The target is the carbon storage regulator from the Stutzerimonas stutzeri group.

Target sequence: MGKLLINRNRGQRVRLGVAEGHDPAELIRQLMTEGIWIEGEWVEARGQFRLVIEAPDGVQVLREELLANVR

Starting nanobody, numbered sequentially like the target: QVKLEESGGGLVQAGRSLRLSCAASEHTFSRYDMGWFRQAPGKERESVAVIQSSDGSTSYADSVKGRFTISRDNAKKTLYLQMNSLKPEDTAVYYCAAVENTINTEISWGQGTQVTVSS

In silico complex, binder last:
């Protein structure tokens, strides 16, 4: 179970996917027993959400803006 | 505000390889989520490859999987893109991109390096 801190502006997303080198069947079993936990806090001074994401090692968390086309 | 400088672009023959480099000015380099984007004439700037700061995990566009490899050297503050088996369709300006995970600012961009793949 890994723990990741990630800050997001309003409307920004993260993508949860399967990390390279992990067995999907094993990942499903871990999700059934441990799950994914997301804790959020609004940080007024920065105008941002601070997310703490706890997930099995096979879950990859990426900022959406690094995955999307930019017009 | 991180400054990014790309290098390594040029004209190459289809089927050959090229390695792009992106040098960063920031001592906290290891805290940046980073990636490579590319833009062909008349098209949107598209994500090519991303590397996550927290665990080094990577993600690739379908069109480059198996051919391109993103990597980083934190000691040299440098991001790399190894481009193998180049195709004319890979012709574009390639941009380095970075977002600091502790502040969540907008993407910082390099100036771009031209890659032209001739058939």
């Amino acid at each position: 179970m890994g723990k990741l801190l990630i800050n997001r502006n309003r409307g920004q997303r993260v993508r949860l996917g399967v990390a390279e080198g992990h067995d999907p069947a094993e990942l499903i079993r871990q999700l059934m027993t441990e799950g994914i936990w997301i804790e959020g806090e609004w940080v007024e001074a920065r105008g941002q959400f601070r997310l703490v994401i706890e997930a099995p090692d096979g879950v990859q968390v990426l900022r959406e803006e690094l995955l999307a086309n930019v017009r | 505000q991180v400054k990014l400088e790309e290098s390594g672009g040029g004209l190459v023959q289809a089927g050959r390889s090229l390695r792009l480099s992106c040098a960063a000015s920031e001592h906290t380099f290891s805290r940046y989520d980073m990636g490579w984007f590319r833009q062909a004439p008349g098209k949107e700037r598209e994500s090519v490859a991303v590397i996550q700061s927290s665990d080094g995990s990577t993600s690739y566009a379908d069109s480059v999987k198996g051919r391109f490899t993103i990597s980083r050297d934190n000691a040299k503050k440098t991001l790399y893109l190894q481009m193998n088996s180049l195709k004319p369709e890979d012709t574009a300006v390639y941009y380095c991109a970075a977002v600091e995970n502790t502040i969540n600012t907008e993407i910082s961009w390099g100036q771009g390096t031209q890659v032209t793949v001739s058939s």

All structures here are models, and whether a mutation strengthens, weakens or preserves binding is computed rather than measured.

What does D33Y/T102N do to the nanobody's predicted affinity? It lowers it. In the parent, the best design so far, CDR1 residue D33 forms a salt bridge with target R63, and the backbone of T102 in CDR3 hydrogen-bonds to target N7 and R46. The variant has no reliable pose, so its contacts are unknown. Losing the charge that pairs with the arginine is a plausible cause, though T102N may contribute.

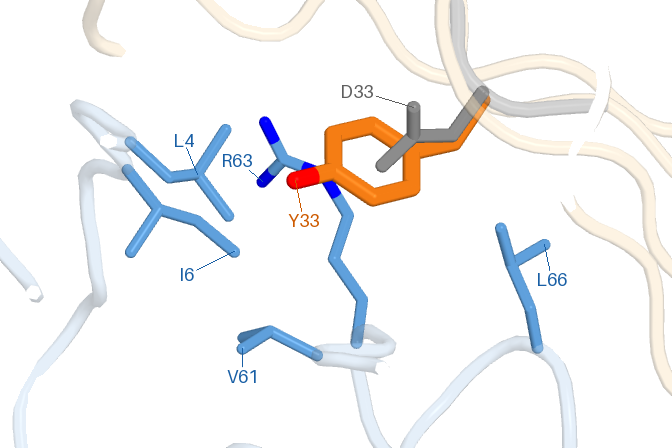
D33Y laid onto the parent's pose near target R63 and L66, with the old side chain gray, the new one orange and target residues blue. Here and below, any dashes link polar atoms that lie close in one sampled model; the discussion ignores those that don't recur across predictions.

Is E100G/T105N predicted to be beneficial, detrimental or neutral? Beneficial, and it becomes the parent. In CDR3, T105 has no lasting contact, whereas N105 packs against target N7 and hydrogen-bonds to its backbone and to target Q12. Binder position 100 only grazes target R63 either way, but neighboring N101 gains hydrogen bonds to the backbone of target L5 and N7 and packs against I6. Glycine's flexibility may let the loop settle while the new amide anchors it.

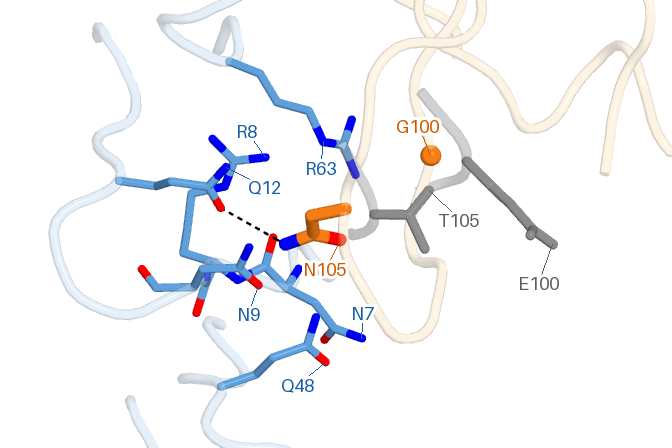
T105N and E100G with target N7, Q12 and R63.

Does Q52V/I103E count as a gain or a loss in modelled binding? A gain, and both mutations carry forward. In CDR2, Q52 hydrogen-bonds to the backbone of target V61 and packs against V61 and L62. Valine gives up that bond and rests against target Q60 and L62, suggesting that a compact nonpolar group suits this strand. Binder position 103 keeps its backbone hydrogen bond to target Q48, so the contacts do not reveal what glutamate adds.

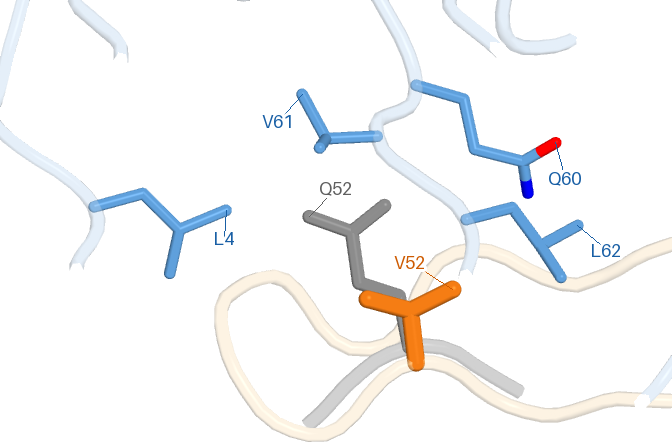
Q52V beside target Q60, V61 and L62.

Is V52Q/N105S tolerated without loss of predicted affinity? No, it falls sharply. Binder Q52 recovers its bond to the target V61 backbone, but both it and binder S57 are left without packing against target Q60. In CDR3, S105 retains hydrogen bonds to target N7 and Q12 and adds one to Q48, yet no longer packs against N7. Close fit may matter more here than extra hydrogen bonds, though the two mutations cannot be separated.

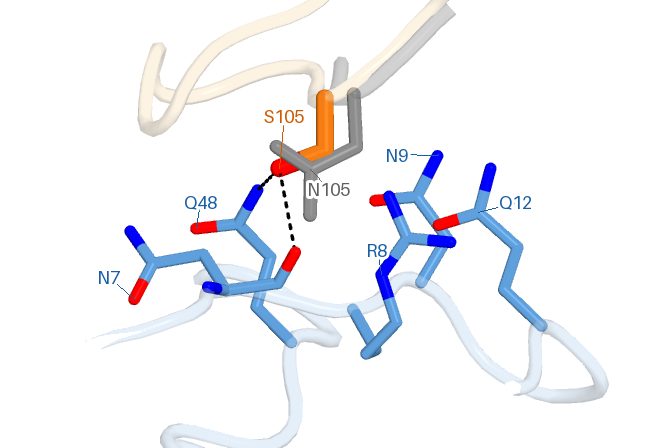
N105S among target N7, Q12 and Q48.

Would S57I/I107L be expected to bind less well than the parent? Yes, less well. In CDR2, isoleucine reaches target A19 and still packs against Q60, but cannot make serine's hydrogen bond to it, and binder V52 loses its own contact with that glutamine. In CDR3, L107 adds target L66 to the existing packing against E65. These gains, and a new salt bridge from binder K65 to target E20, apparently do not compensate.

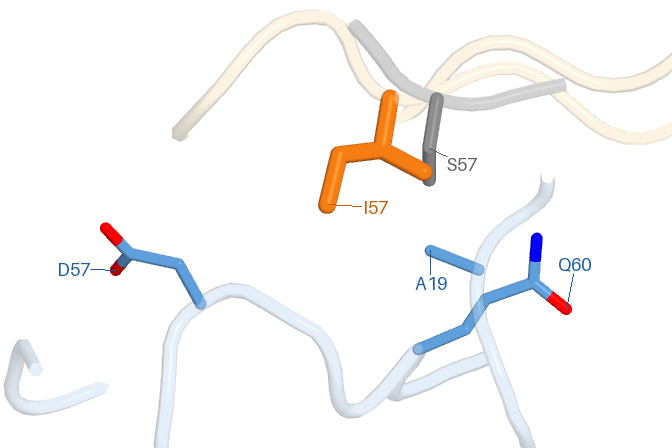
S57I near target A19 and Q60.

How does D33L/E103P affect predicted affinity? It lowers it greatly, leaving no trustworthy pose. Leucine cannot reproduce the salt bridge between binder D33 and target R63. Proline lacks a backbone NH and restricts the chain, which could disturb the backbone hydrogen bond from binder position 103 to target Q48. Either could account for the loss.

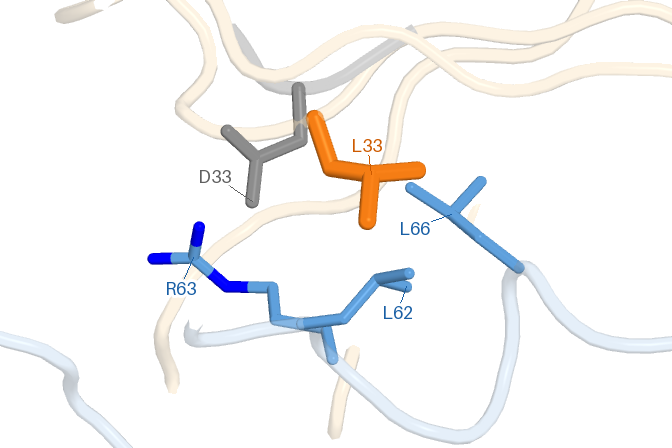
D33L laid onto the parent's pose near target L62, R63 and L66.

Should G35D/S57V help, hurt or make no difference in the model? It hurts badly, and the complex cannot be placed with confidence. G35 in CDR1 lightly brushes target L66, so aspartate may force a charge into a cramped, nonpolar spot. Valine also removes the hydroxyl with which binder S57 bonds to target Q60. Without a pose, both explanations are tentative.

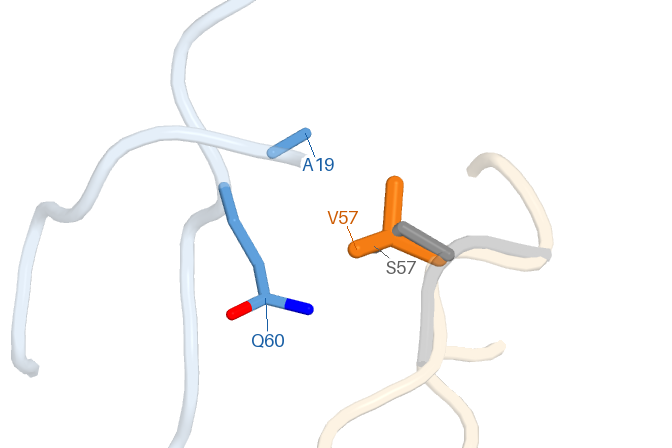
S57V laid onto the parent's pose beside target A19 and Q60.

Is N101A/T102G a predicted gain, a loss or neither? A loss. In the parent's CDR3, N101 hydrogen-bonds to target R63 and the backbone of L5 and N7, and packs against I6 and N7. Alanine holds no steady contact. Binder T102's backbone bonds to target R46 and Q48 also vanish, with G102 just grazing N7. Binder N104 and N105 each lose a backbone bond too, although N105 finds target N9, so the loop seems to shift as a whole.

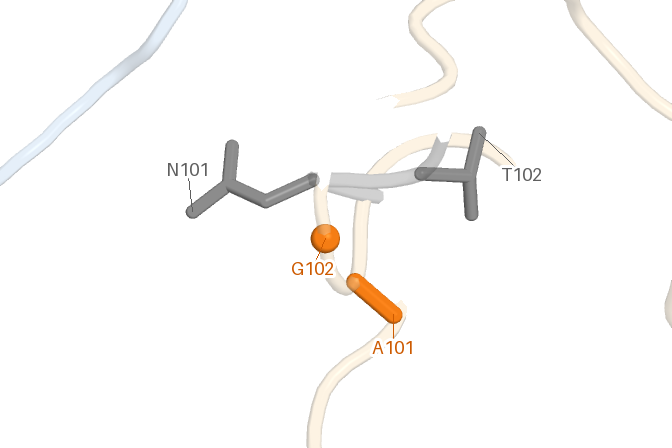
N101A and T102G, with the parent laid onto the new pose and no target residue close enough to draw.

Can the binder take E103S/I107H and keep its computed affinity? No, the drop is large and no dependable pose emerges. In the parent, E103 bonds to target Q48 through its backbone, which serine could in principle do too, while I107 packs against target E65. The more polar histidine may suit that packing poorly, but the contacts do not settle the cause.

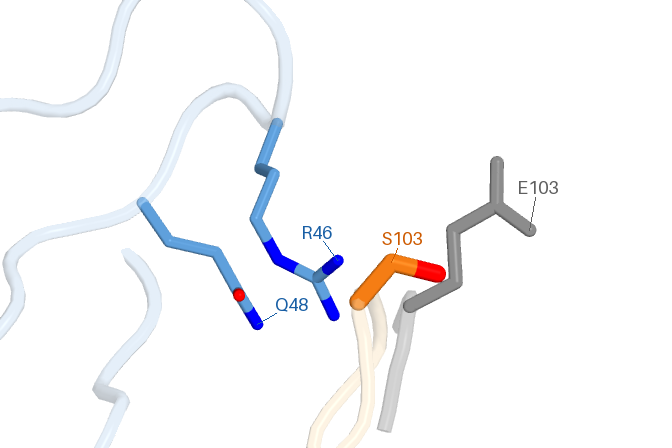
E103S near target R46 and Q48.

Is S59A/V99A predicted to bind more weakly than the parent? No, it binds better in the model and becomes the new parent. Position 59 in CDR2 only skims target Q60 and L62 before and after. In CDR3, V99 packs against target R63, E65 and L66, while alanine keeps just L66. Meanwhile binder I107 gains packing against L66, and framework E44 gains a hydrogen bond to target N69. A smaller residue may let its neighbors seat better, though neither mutation is tested alone.

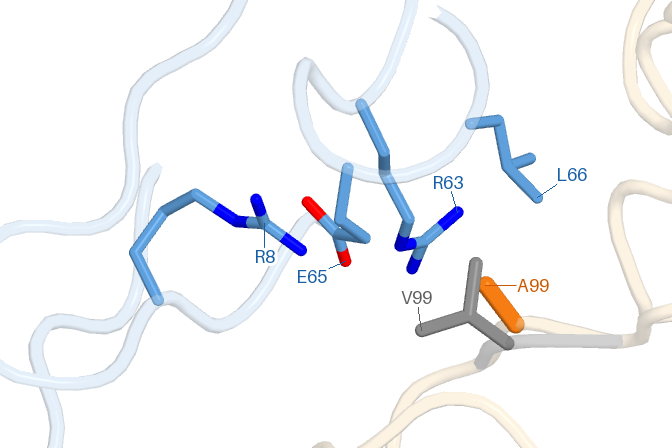
V99A facing target R63, E65 and L66.

What happens to expected affinity with A59F/N104T? Nothing meaningful, so the parent stays. Binder F59 packs against target L62 and L67, where alanine has only light contacts. In CDR3, threonine preserves N104's backbone hydrogen bond to target N9, which needs no particular side chain. Both positions may be permissive, or their effects may cancel.

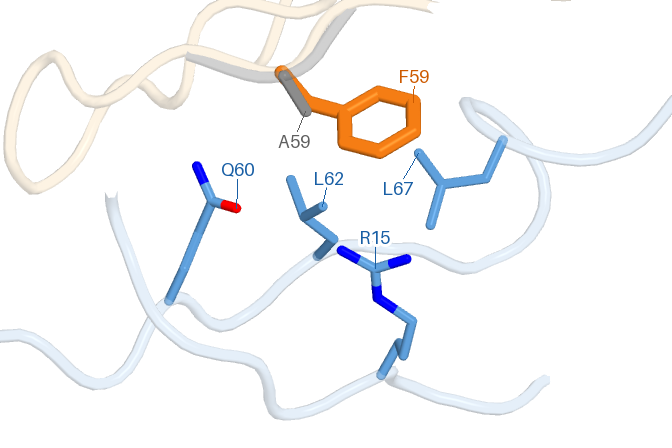
A59F with target Q60, L62 and L67.

Does G100M/I107L come out as beneficial, detrimental or neutral in the prediction? Detrimental. Locally little changes: binder M100 still only grazes target R63, and L107 packs against target E65 and L66 as isoleucine does. Farther away, binder E44 loses its hold on target N69, and binder N105 stops packing against target N7. A subtle change in loop shape could be responsible, but the local contacts offer no explanation.

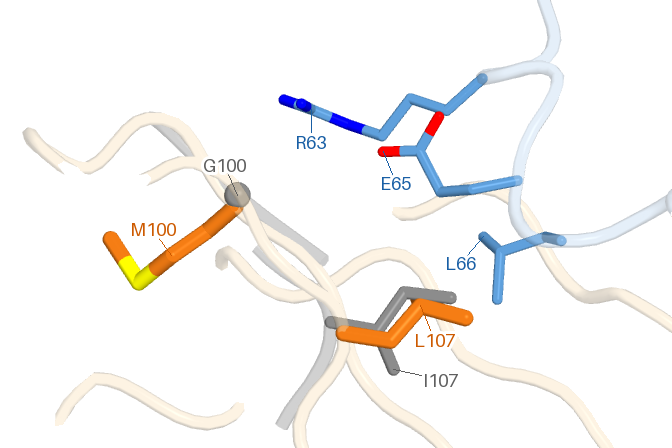
I107L and G100M near target R63, E65 and L66.

Is S57I/G100E a gain or a loss for modelled binding? A large loss. Binder I57 again trades the hydrogen bond to target Q60 for packing against A19, and binder V52 loses contact with target L62. Restoring E100 yields no salt bridge, only the same slight touch on target R63. With both glutamate and methionine appearing in losing variants, glycine's backbone freedom may be what matters at binder position 100.

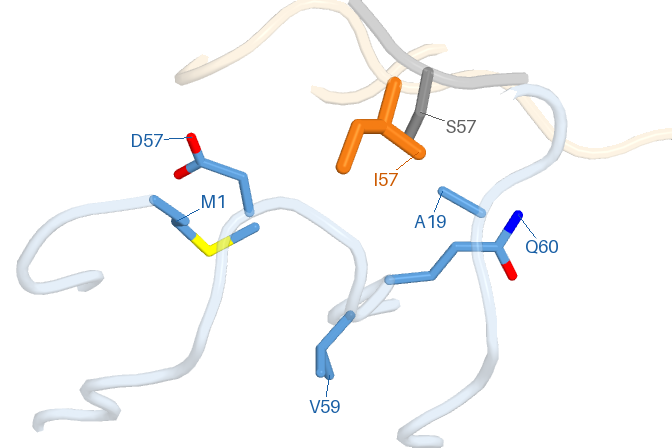
S57I beside target A19, D57 and Q60.

Does predicted affinity survive V52N/I107R intact? No, some is lost. Binder N52 hydrogen-bonds to the target V61 backbone, as glutamine does, but gives up valine's packing against L62. Binder R107 packs against target E65 and bonds to its backbone, without forming a salt bridge, and leaves L66. Both mutations swap contact with a leucine for a polar bond, probably a poor exchange on this nonpolar patch.

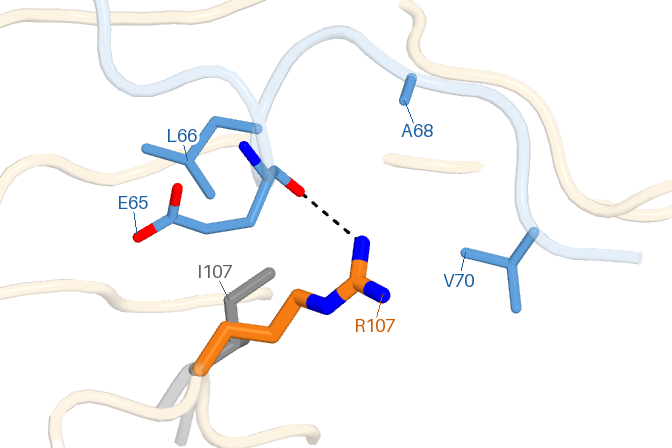
I107R near target E65 and L66.

Would A99G/N101T bind less well than the parent, according to the model? Yes, far less well. Without alanine's methyl group, binder G99 merely brushes target L66 and its neighbors. Binder T101 only grazes target R63 and makes none of asparagine's bonds to L5 and N7. Binder T102 shifts its backbone bonding from target R46 and Q48 to N7. Threonine is polar, but seems to lack the amide's reach and bonding geometry.

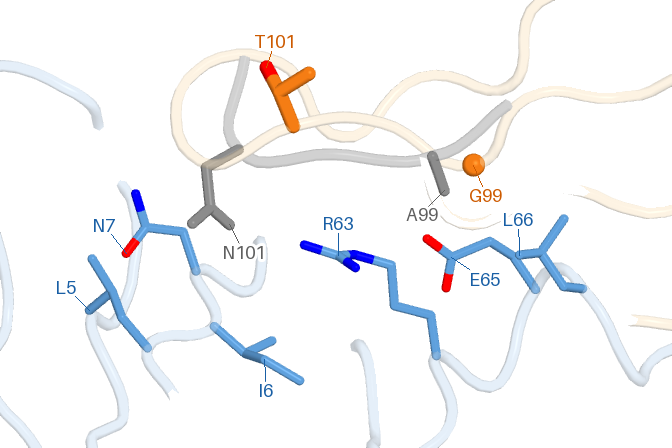
N101T and A99G with target L5, N7, R63 and L66.

What does N101K/N105E do to computed affinity? It cuts it steeply. Binder K101 finds no stable contact, perhaps because a long cation fits poorly beside target R63. Binder E105 forms salt bridges with target R8 and R63, but sits near the like charge of target E65 and loses asparagine's bond to the N7 backbone. The new salt bridges appear unable to replace the network of the two amides.

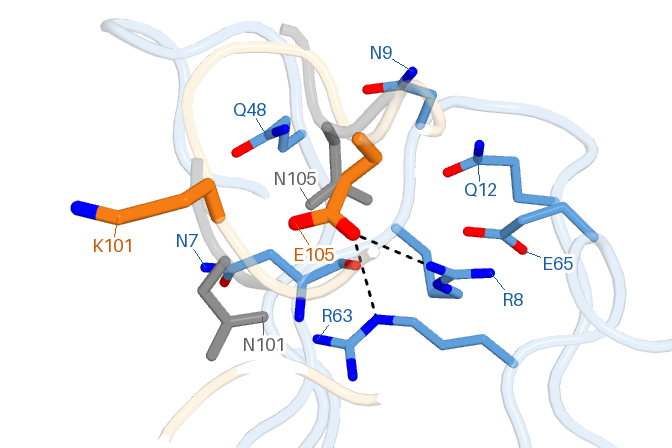
N105E and N101K among target N7, R8, Q12, R63 and E65.

Is A99Y/N101I predicted to help or harm binding? It harms it severely. Binder Y99 hydrogen-bonds to target R8 and packs against R63, E65 and L66, but I101 makes no persistent contact, and binder T102 again loses target R46 and Q48. Isoleucine has no side-chain hydrogen bonds to offer, and the bulky tyrosine may also prop the loop away.

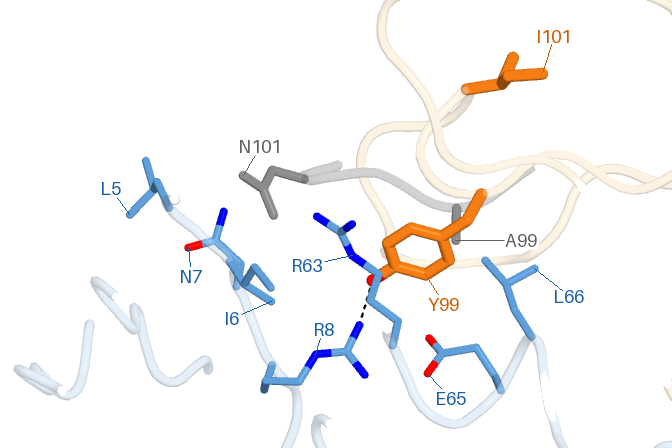
A99Y and N101I near target L5, N7, R8, R63 and L66.

The best design overall carries Q52V/S59A/V99A/E100G/I103E/T105N. It has a confidently modelled interface and is predicted to bind far better than the starting nanobody.

Its sequence: QVKLEESGGGLVQAGRSLRLSCAASEHTFSRYDMGWFRQAPGKERESVAVIVSSDGSTAYADSVKGRFTISRDNAKKTLYLQMNSLKPEDTAVYYCAAAGNTENNEISWGQGTQVTVSS

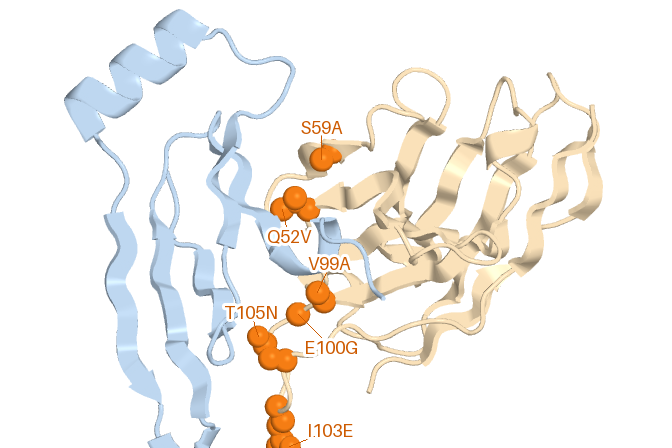
The final complex, with the target pale blue, the binder pale orange and side chains that differ from the start as orange spheres.

So what does this target want from a binder? Along target L5 to Q12, the predictions favor neutral amides, with asparagine at binder positions 101 and 105 bonding to exposed backbone. Glycine at 100 may help shape this loop, whose residues 102 to 104 hold target R46, Q48 and N9 through their backbone. They also favor aspartate at binder 33 opposite target R63, and serine at binder 57 opposite target Q60.

Around target L62 and L66, they favor modest nonpolar side chains: binder V50, V52, A99 and I107. Framework residues F37, E44, R45, S47 and W109, which no round mutates, hold the target's C-terminal stretch from L66 to R71.

The predictions argue against replacing either CDR3 asparagine, removing the charge at binder 33, putting polar groups at 52 or 107, or making 57 hydrophobic, and more tentatively against filling the glycines at 35 and 100. Because mutations come in pairs, each preference is an inference, but an added contact repeatedly fails to pay when an existing anchor is lost.